A nanobody against a bacterial dienelactone hydrolase domain-containing protein

Our target is a bacterial dienelactone hydrolase domain-containing protein, or possibly one domain of it. The site spans helices and loops, where hydrophobic side chains lie among charged ones. Nothing here is measured at the bench: the structures and the effects on binding are all computed predictions.

Here is the target: MSEGRKKRQDSLKAAYGTLYTEVSQLLREADPIRLIVIGAPDDEYDPEVSTILPRLREAKSPRDVQRIVHGEFAHWFGAEIAGPATDYVGVSEDIWKAWNKFHLSA

And here is the starting nanobody: QVQLQESGGGLVQAGGSLRLSCAASGNISGIYIYGWYRQAPGKEREFVAGIIGGRTFYADSVKGRFTISRDNAKNTVYLQMNSLKPEDTAVYYCAAYDNLIRGLYWGQGTQVTVSS

In silico complex, binder last:
């Protein structure tokens, strides 16, 4: 399982380049489920990066990104751990900007 | 309002194993994040392992050797420590993260001593 997750992460790093790193950094800084503040490694949100990145092409607004990001956390951890969607506004606006920079420059 | 009691520490030779337990009691219904930390003499307390829901994560220094687990029915968190090294010698603390206070509750600690 951890070997398969790493292989998928490597494939997504290749496909998305710096966008992968940028979204990983943004989730780490937002720390929406408090993994970093309690001492988790810097890449602990990378599983969520891997599920969010393929869905970004669905987004037409920062609010769509918010729905995607919050939805992935709620799916994996449940509503109580993920918290309300409003906790994801800032990080989602930043991911939206990173996504536009990535896919519009192609 | 949350009490954490560690047990299972002791003296063990290098290469040996120990299992630490952390029994949680009190107002724990909203606690989803547990962790183990350690502090060696003269050093800062450092993160060892954590568990949130079913996801576990580890400091690099213990990956592959230590395993955190949780028994929800017993409200107990475990740290299985294998392939112990003298560098693992420390007081080990259980902690629980409470979103309401945005902070950790701590146990009193249990001493682990690994002799060469």
């Amino acid at each position: 399982m951890s070997e398969g997750r790493k292989k998928r992460q490597d494939s997504l790093k290749a496909a998305y380049g710096t966008l992968y790193t940028e979204v990983s950094q943004l989730l780490r800084e937002a720390d929406p489920i408090r993994l970093i503040v309690i001492g988790a490694p810097d890449d602990e949100y990378d599983p969520e990066v891997s599920t969010i990145l393929p869905r970004l092409r669905e987004a037409k607004s920062p609010r769509d990104v918010q729905r995607i990001v919050h939805g992935e956390f709620a799916h994996w951890f449940g509503a109580e751990i993920a918290g309300p969607a409003t906790d994801y506004v800032g990080v989602s606006e930043d991911i939206w900007k990173a996504w536009n920079k990535f896919h519009l420059s192609a | 309002q949350v009490q954490l009691q560690e047990s299972g520490g002791g003296l063990v030779q290098a290469g040996g194993s120990l299992r630490l337990s952390c029994a949680a009691s009190g107002n724990i219904s909203g606690i989803y994040i547990y962790g183990w930390y350690r502090q060696a003499p003269g050093k800062e307390r450092e993160f060892v392992a954590g568990i949130i829901g079913g996801r576990t994560f580890y400091a690099d220094s213990v990956k592959g050797r230590f395993t955190i687990s949780r028994d929800n029915a017993k409200n107990t968190v475990y740290l299985q420590m294998n392939s112990l090294k003298p560098e693992d010698t420390a007081v080990y603390y259980c902690a629980a993260y409470d979103n309401l206070i945005r902070g950790l509750y701590w146990g009193q600690g249990t001493q682990v001593t690994v002799s060469s």

We number each chain sequentially, without an antibody scheme. The binder's recognition loops are CDR1, CDR2 and CDR3, and each trial builds on the best design so far.

Trial 1. We begin in CDR2 with G53L and R55Q. Gly53 grazes target Ile81, while Arg55 forms salt bridges with target Glu44 and Glu48, hydrogen-bonds to the Glu44 backbone and rests against Pro47 and Phe77. After these replacements, the binder is predicted to bind far more loosely. No reliable pose emerges. Losing the charge pairing is a plausible cause, though the added leucine could also interfere.

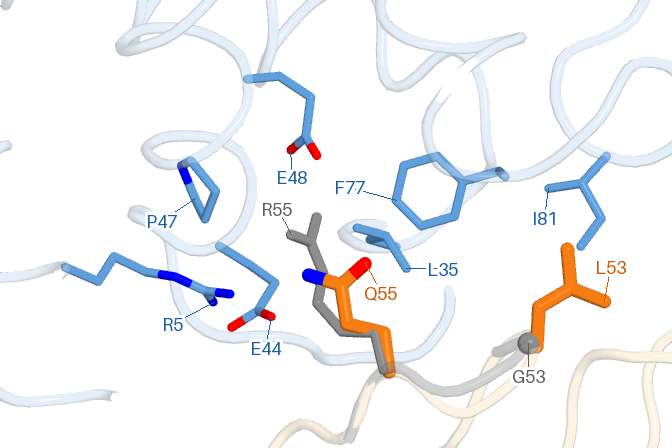
R55Q and G53L are overlaid on the earlier pose, with old side chains gray, new ones orange, and target residues, including Glu44, Glu48 and Ile81, blue. These views use one predicted model apiece and draw its polar contacts as dashes; only those that persist from model to model count as bonds in the text.

Trial 2. Next come Y32T, T56I, N99W and L104F. In CDR1, Tyr32 hydrogen-bonds to target Glu80 and touches Ile81; in CDR3, Asn99 meets target Arg34. Thr56 and Leu104 only brush target Glu44 and Ile38, respectively. If these replacements go ahead, the best design so far is expected to remain much the better binder. The variant cannot be placed with confidence, so contacts offer no explanation.

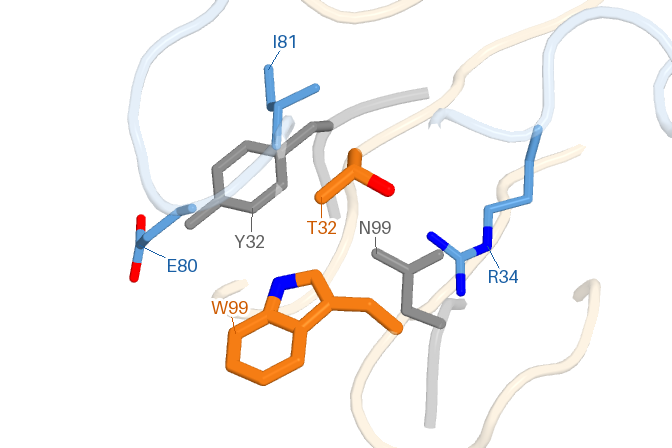
N99W and Y32T are overlaid on the earlier pose beside target Arg34, Glu80 and Ile81.

Trial 3. Consider Y32F, I33V, Y97H and N99G. Tyr32 meets target Glu80 and Ile81, and binder Ile33 meets target Ile38. In CDR3, Tyr97 lies against target Arg34 and Ile38, with Asn99 also on Arg34. This set, applied to our binder, yields a looser predicted binder. Val33 and His97 still reach Ile38, but Phe32 and Gly99 have no lasting partner. Lost contact with Glu80, Ile81 and Arg34 may account for the result.

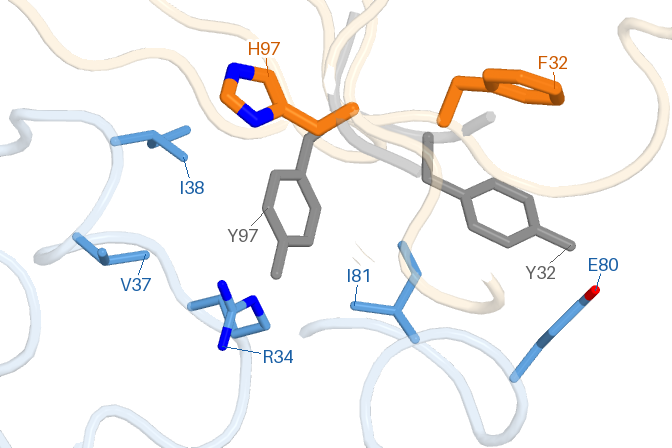
Y97H and Y32F appear with target Arg34, Ile38, Glu80 and Ile81.

Trial 4. Now take Y32N, F57V, Y58W and Y97I. Phe57, in CDR2, spreads across target Leu35, Ile38, Ala40, Pro41 and Glu44, and its neighbor Tyr58 skims Pro41. Tyr32 and Tyr97 have the partners we just saw. For this combination, the model expects binding to fall. Val57 keeps only Glu44, Asn32 only Ile81 and Ile97 only Ile38, while Trp58 still skims Pro41. The smaller side chains probably cover too little, despite new packing of framework Tyr37 against target Ile38.

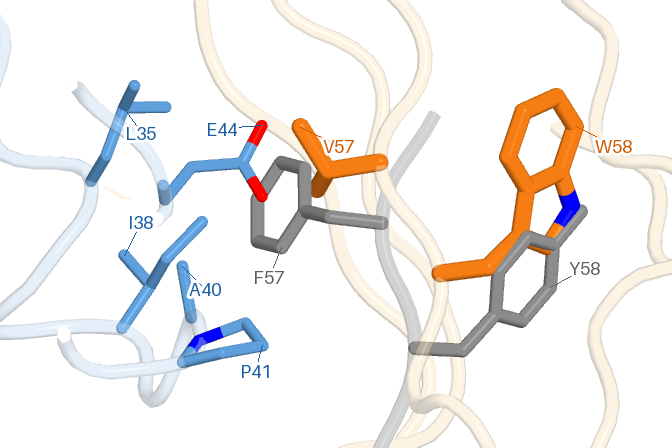
F57V and Y58W appear with target Leu35, Ile38, Pro41 and Glu44.

Trial 5. Here we have I33M, F57L, Y97F and L104I. All four original residues reach target Ile38, Leu104 only faintly; Phe57 also covers the surrounding patch, and Tyr97 meets target Arg34. Judged against the best design so far, this variant's computed hold is looser. Met33 and Phe97 touch only Ile38, Leu57 gives up Ile38 and Pro41, and Ile104 loses touch. Binder Tyr32 and Ile52 also shed packing, so the cost may be spread across the interface.

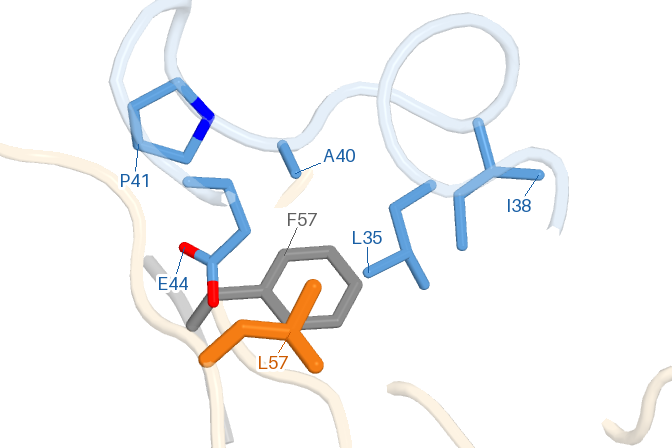
F57L appears with target Leu35, Ile38, Ala40, Pro41 and Glu44.

Trial 6. We turn to Y32N, I52M, R55E and Y97A. Ile52, in CDR2, nestles against target Ile33, Leu35 and Ile81. Tyr32 bonds to target Glu80, Arg55 pairs with target Glu44 and Glu48, and Tyr97 covers target Arg34 and Ile38. The set leaves the predicted hold far looser, with no dependable pose. A glutamate facing two glutamates should be repelled, but we cannot separate that from the other changes.

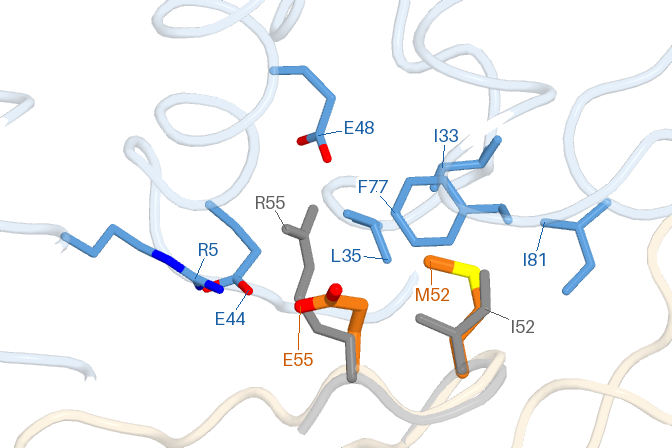
I52M and R55E are overlaid on the earlier pose near target Leu35, Glu44, Glu48 and Ile81.

Trial 7. Now come G30S and Y32K in CDR1, with N99T and G103T in CDR3. Neither glycine has a regular partner; Tyr32 meets target Glu80 and Ile81, and Asn99 meets target Arg34. After these replacements, modelled binding is much weaker, and the pose is uncertain. Losing the ring could matter, as could restricting the backbone where the glycines sit.

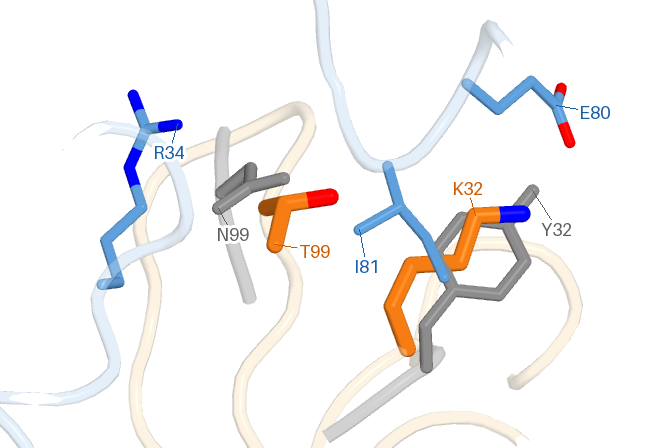
Y32K and N99T are overlaid on the earlier pose near target Arg34, Glu80 and Ile81.

Trial 8. Take N99D alone, where the asparagine rests against target Arg34. If it goes ahead, the best design so far will be roughly matched in predicted binding. Asp99 forms a salt bridge with Arg34, which binder Ile33 now touches too, but Phe57 slips off target Ile38. The gains and the loss may cancel, and we keep the starting design.

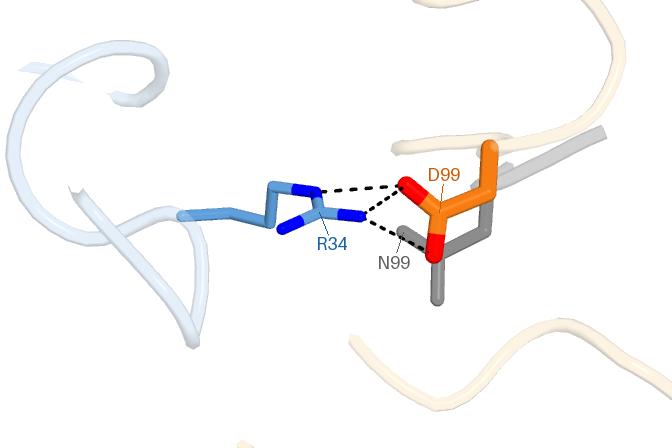
N99D appears beside target Arg34.

Trial 9. G54V changes a CDR2 glycine that has no persistent contact with the target. Applied to this binder, it yields a tighter predicted binder, and we carry it forward. Valine makes no persistent contact either, so the contacts do not explain the gain. Perhaps it steadies the loop beside binder Arg55.

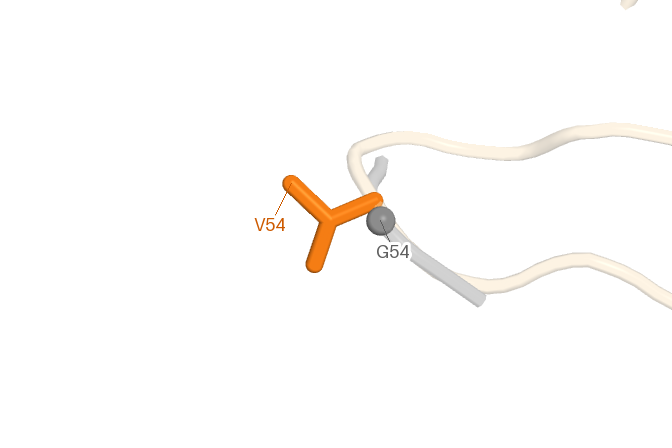
G54V appears with no target residue near enough to draw.

Trial 10. Y97A removes the ring lying against target Arg34 and Ile38. For this replacement, the model expects binding to fall. Ala97 reaches neither residue. Elsewhere, Tyr32 trades its hydrogen bond to target Glu80 for one to the target Ile33 backbone, and binder Ile52 and Ile101 gain contacts. Those adjustments apparently cannot make up for the ring.

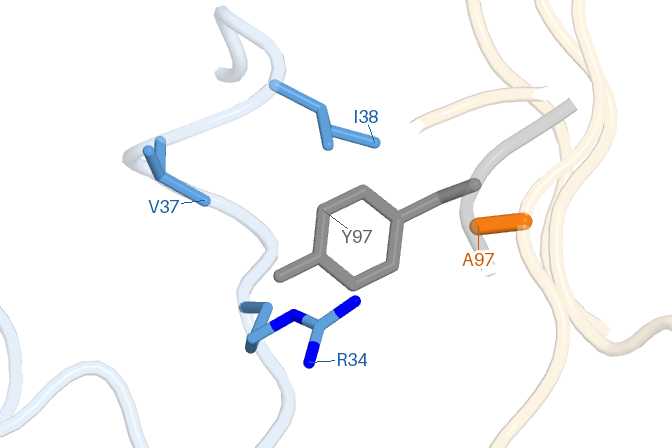
Y97A appears with target Arg34, Val37 and Ile38.

Trial 11. Now F57L comes alone, replacing the ring that spans target Leu35, Ile38, Ala40, Pro41 and Glu44. Judged against the best design so far, the variant's predicted hold is looser. Leu57 retains only Ala40. Leucine is hydrophobic too, so this patch seems to need the breadth of a flat ring.

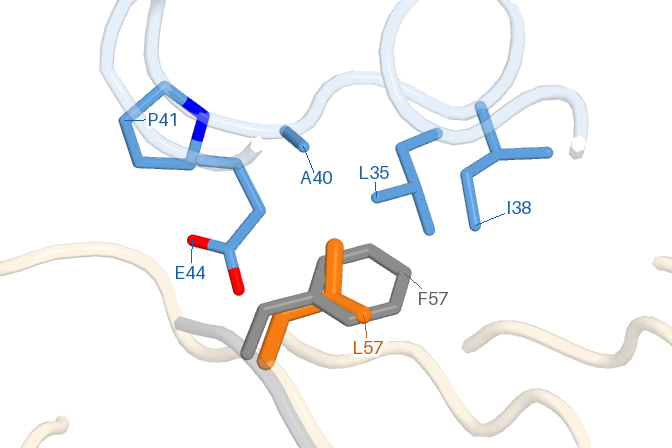
F57L is shown against target Leu35, Ile38, Ala40, Pro41 and Glu44.

Trial 12. We pair G53F with F57M. Gly53 grazes target Ile81, and Phe57 covers the patch just described. The pair leaves the computed hold looser than that of the best design so far. Phe53 only brushes target Trp76, Phe77 and Ile81, while Met57 misses target Ile38 and Pro41. That fits a preference for the ring at 57, although neither replacement is isolated.

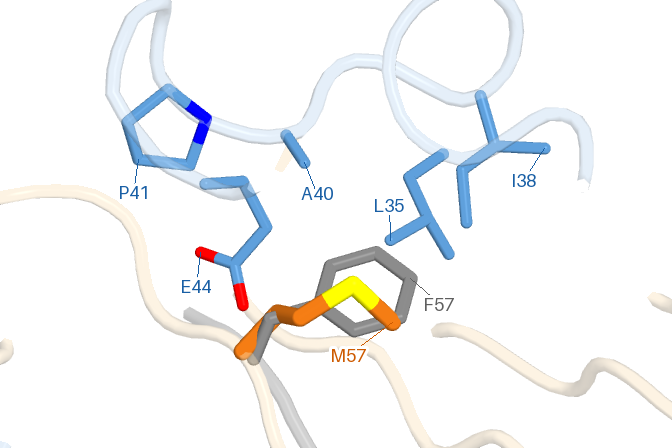
F57M appears with target Leu35, Ile38, Ala40, Pro41 and Glu44.

Trial 13. F57K puts a positive side chain in place of that same ring, which touches target Glu44 as well as nonpolar residues. After F57K, the binder is expected to bind far more loosely. We get no trustworthy pose. Presumably the lost packing, plus a charge on a mostly hydrophobic surface, outweighs any attraction to Glu44.

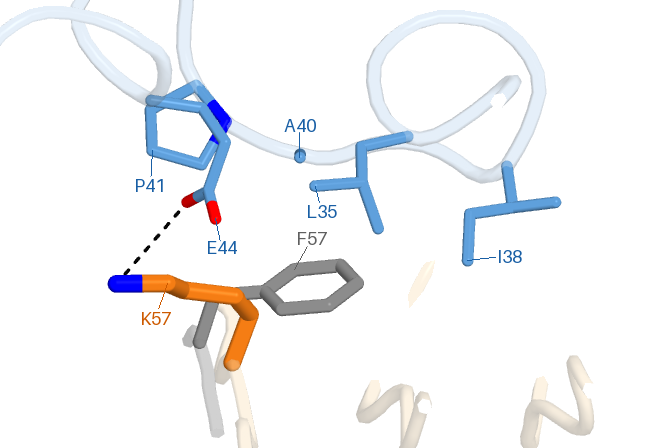
F57K appears with target Leu35, Ile38, Ala40, Pro41 and Glu44.

Trial 14. Consider Y32H, I33G, I52V and L104F. Tyr32 meets target Glu80 and Ile81; binder Ile33 and, faintly, Leu104 meet target Ile38; Ile52 meets target Ile33, Leu35 and Ile81. If these replacements go ahead, the best design so far is predicted to be outperformed, so we keep all four. His32 hydrogen-bonds to the target Ile33 backbone and lies against that residue, Arg34 and Ile81. Phe104 covers target Val37 and Ile38, Gly33 hardly reaches Ile38, and Val52 retains Leu35 and Ile81. The new histidine and phenylalanine contacts may outweigh the losses, but the credit belongs to the set.

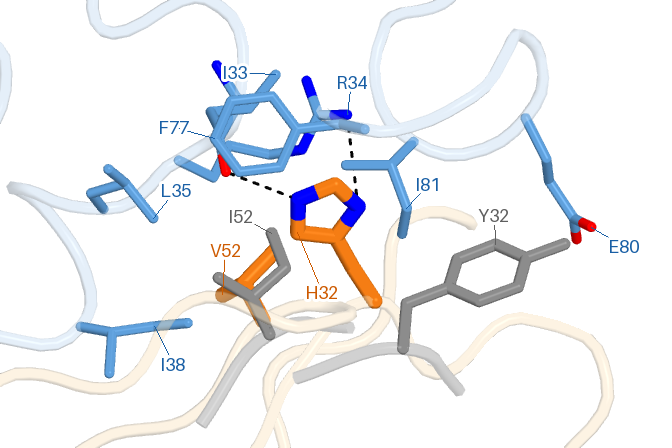
I52V and Y32H appear with target Ile33, Arg34, Leu35, Glu80 and Ile81.

Trial 15. Next are Y34M and R55W. Tyr34, in CDR1, skims target Ile38; Arg55 pairs with target Glu44 and Glu48 and lies along Leu35 and Phe77. Applied to this binder, the replacements yield a much looser predicted binder, with no convincing pose. Tryptophan offers bulk but cannot form salt bridges, which is a likely reason, though Met34 may contribute.

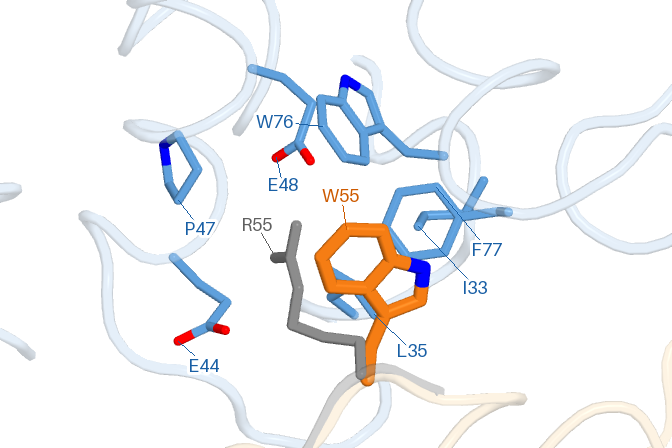
R55W is overlaid on the earlier pose near target Leu35, Glu44, Glu48 and Phe77.

Trial 16. V52T swaps a methyl for a hydroxyl on the side chain touching target Leu35 and Ile81. For V52T, the model expects binding to fall sharply. Thr52 now touches Leu35 and Ile38, while binder His32 loses Ile81 and Phe104 loses Ile38. Binder Arg102 also comes near the like-charged target Arg34. A polar group in this hydrophobic spot seems to unsettle the wider interface.

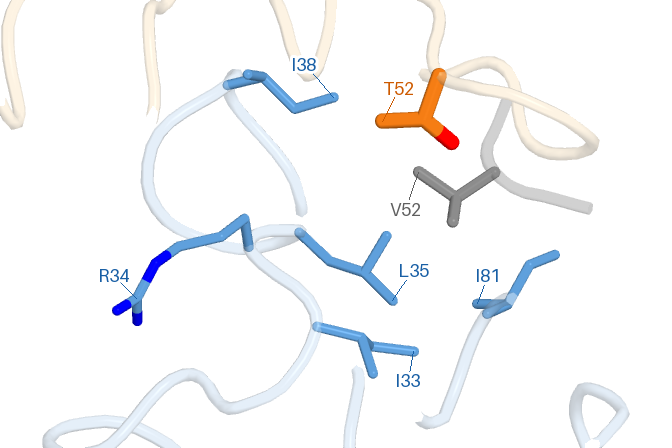
V52T appears with target Leu35, Ile38 and Ile81.

Trial 17. In CDR3 we have N99D and L100D. Asn99 at this point hydrogen-bonds to target Arg34, and Leu100 has no stable target partner. Judged against the best design so far, the variant's predicted hold is firmer, and both replacements stay. Asp99 sits against Arg34 in a salt bridge, while Asp100 remains unengaged. Charge pairing plausibly helps, but N99D alone makes little difference in trial 8, so the gain may depend on Asp100 or on the replacements adopted since.

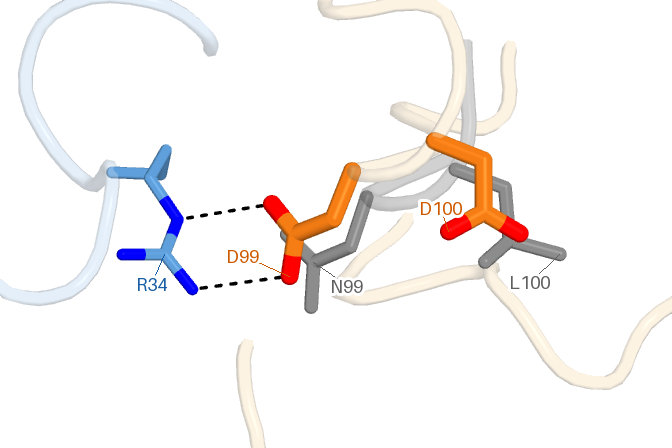
N99D and L100D appear with target Arg34.

Trial 18. Now take R55Y, F57S, Y58L and Y97F. Arg55 holds target Glu44 and Glu48, Phe57 covers the patch around target Leu35, Tyr58 skims target Pro41, and Tyr97 meets target Arg34, Val37 and Ile38. The set leaves the modelled hold far looser. The binder sits differently: Tyr55 and Leu58 are disengaged, Ser57 touches Val37, and Phe97 moves onto target Leu35, Ile38, Ala40 and Glu44. Removing both the arginine and the ring probably costs CDR2 its anchorage.

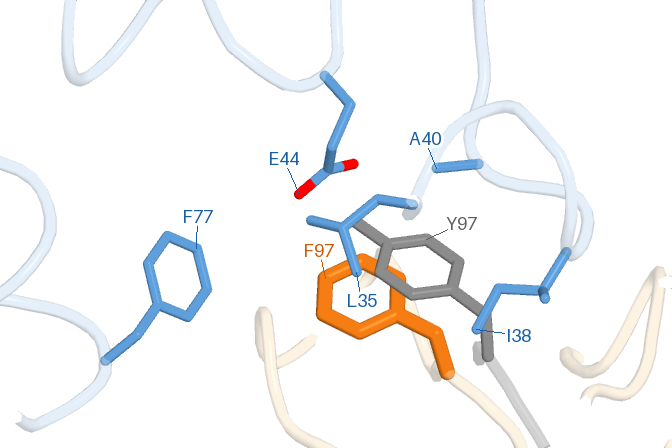
Y97F appears with the earlier binder overlaid on the new pose, near target Leu35, Ile38, Ala40 and Glu44.

The best design overall comes from trial 17. It carries Y32H, I33G, I52V, G54V, N99D, L100D and L104F, has a confidently modelled interface, and is predicted to bind far better than the start.

Here is its sequence: QVQLQESGGGLVQAGGSLRLSCAASGNISGIHGYGWYRQAPGKEREFVAGIVGVRTFYADSVKGRFTISRDNAKNTVYLQMNSLKPEDTAVYYCAAYDDDIRGFYWGQGTQVTVSS

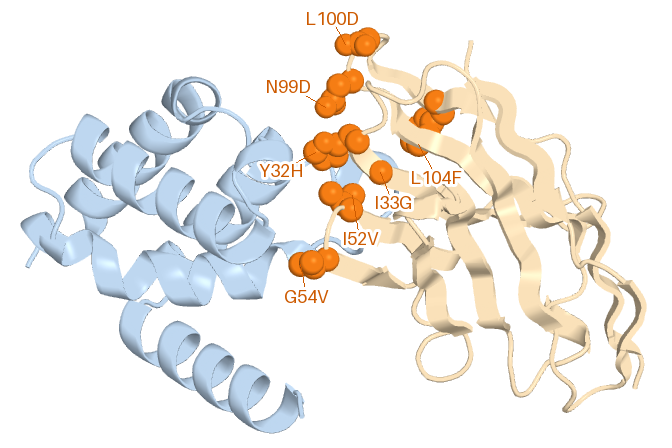
The whole final complex shows the target in pale blue and the binder in pale orange, with side chains that differ from the start as orange spheres.

So what does this target want? In CDR2, the predictions favor phenylalanine at 57 across the target's Leu35, Ile38 and Ala40 patch, and a nonpolar branched residue at 52 against target Leu35 and Ile81. They favor arginine at 55, facing target Glu44 and Glu48, although it is never replaced alone. Valine at 54 also helps, for reasons the contacts leave open.

Around target Arg34, Val37 and Ile38, the predictions favor tyrosine at binder position 97. Histidine at 32, phenylalanine at 104 and aspartates at 99 and 100 are favored as parts of combinations. The framework takes part too, though it is never varied: Tyr37 hydrogen-bonds to the target Ile38 backbone, and Phe47 lies over target Ile38 and Gly39.

The predictions argue against shrinking the ring at 57 or 97, placing lysine at 57 or a hydroxyl at 52, and combinations that give up the positive charge at 55.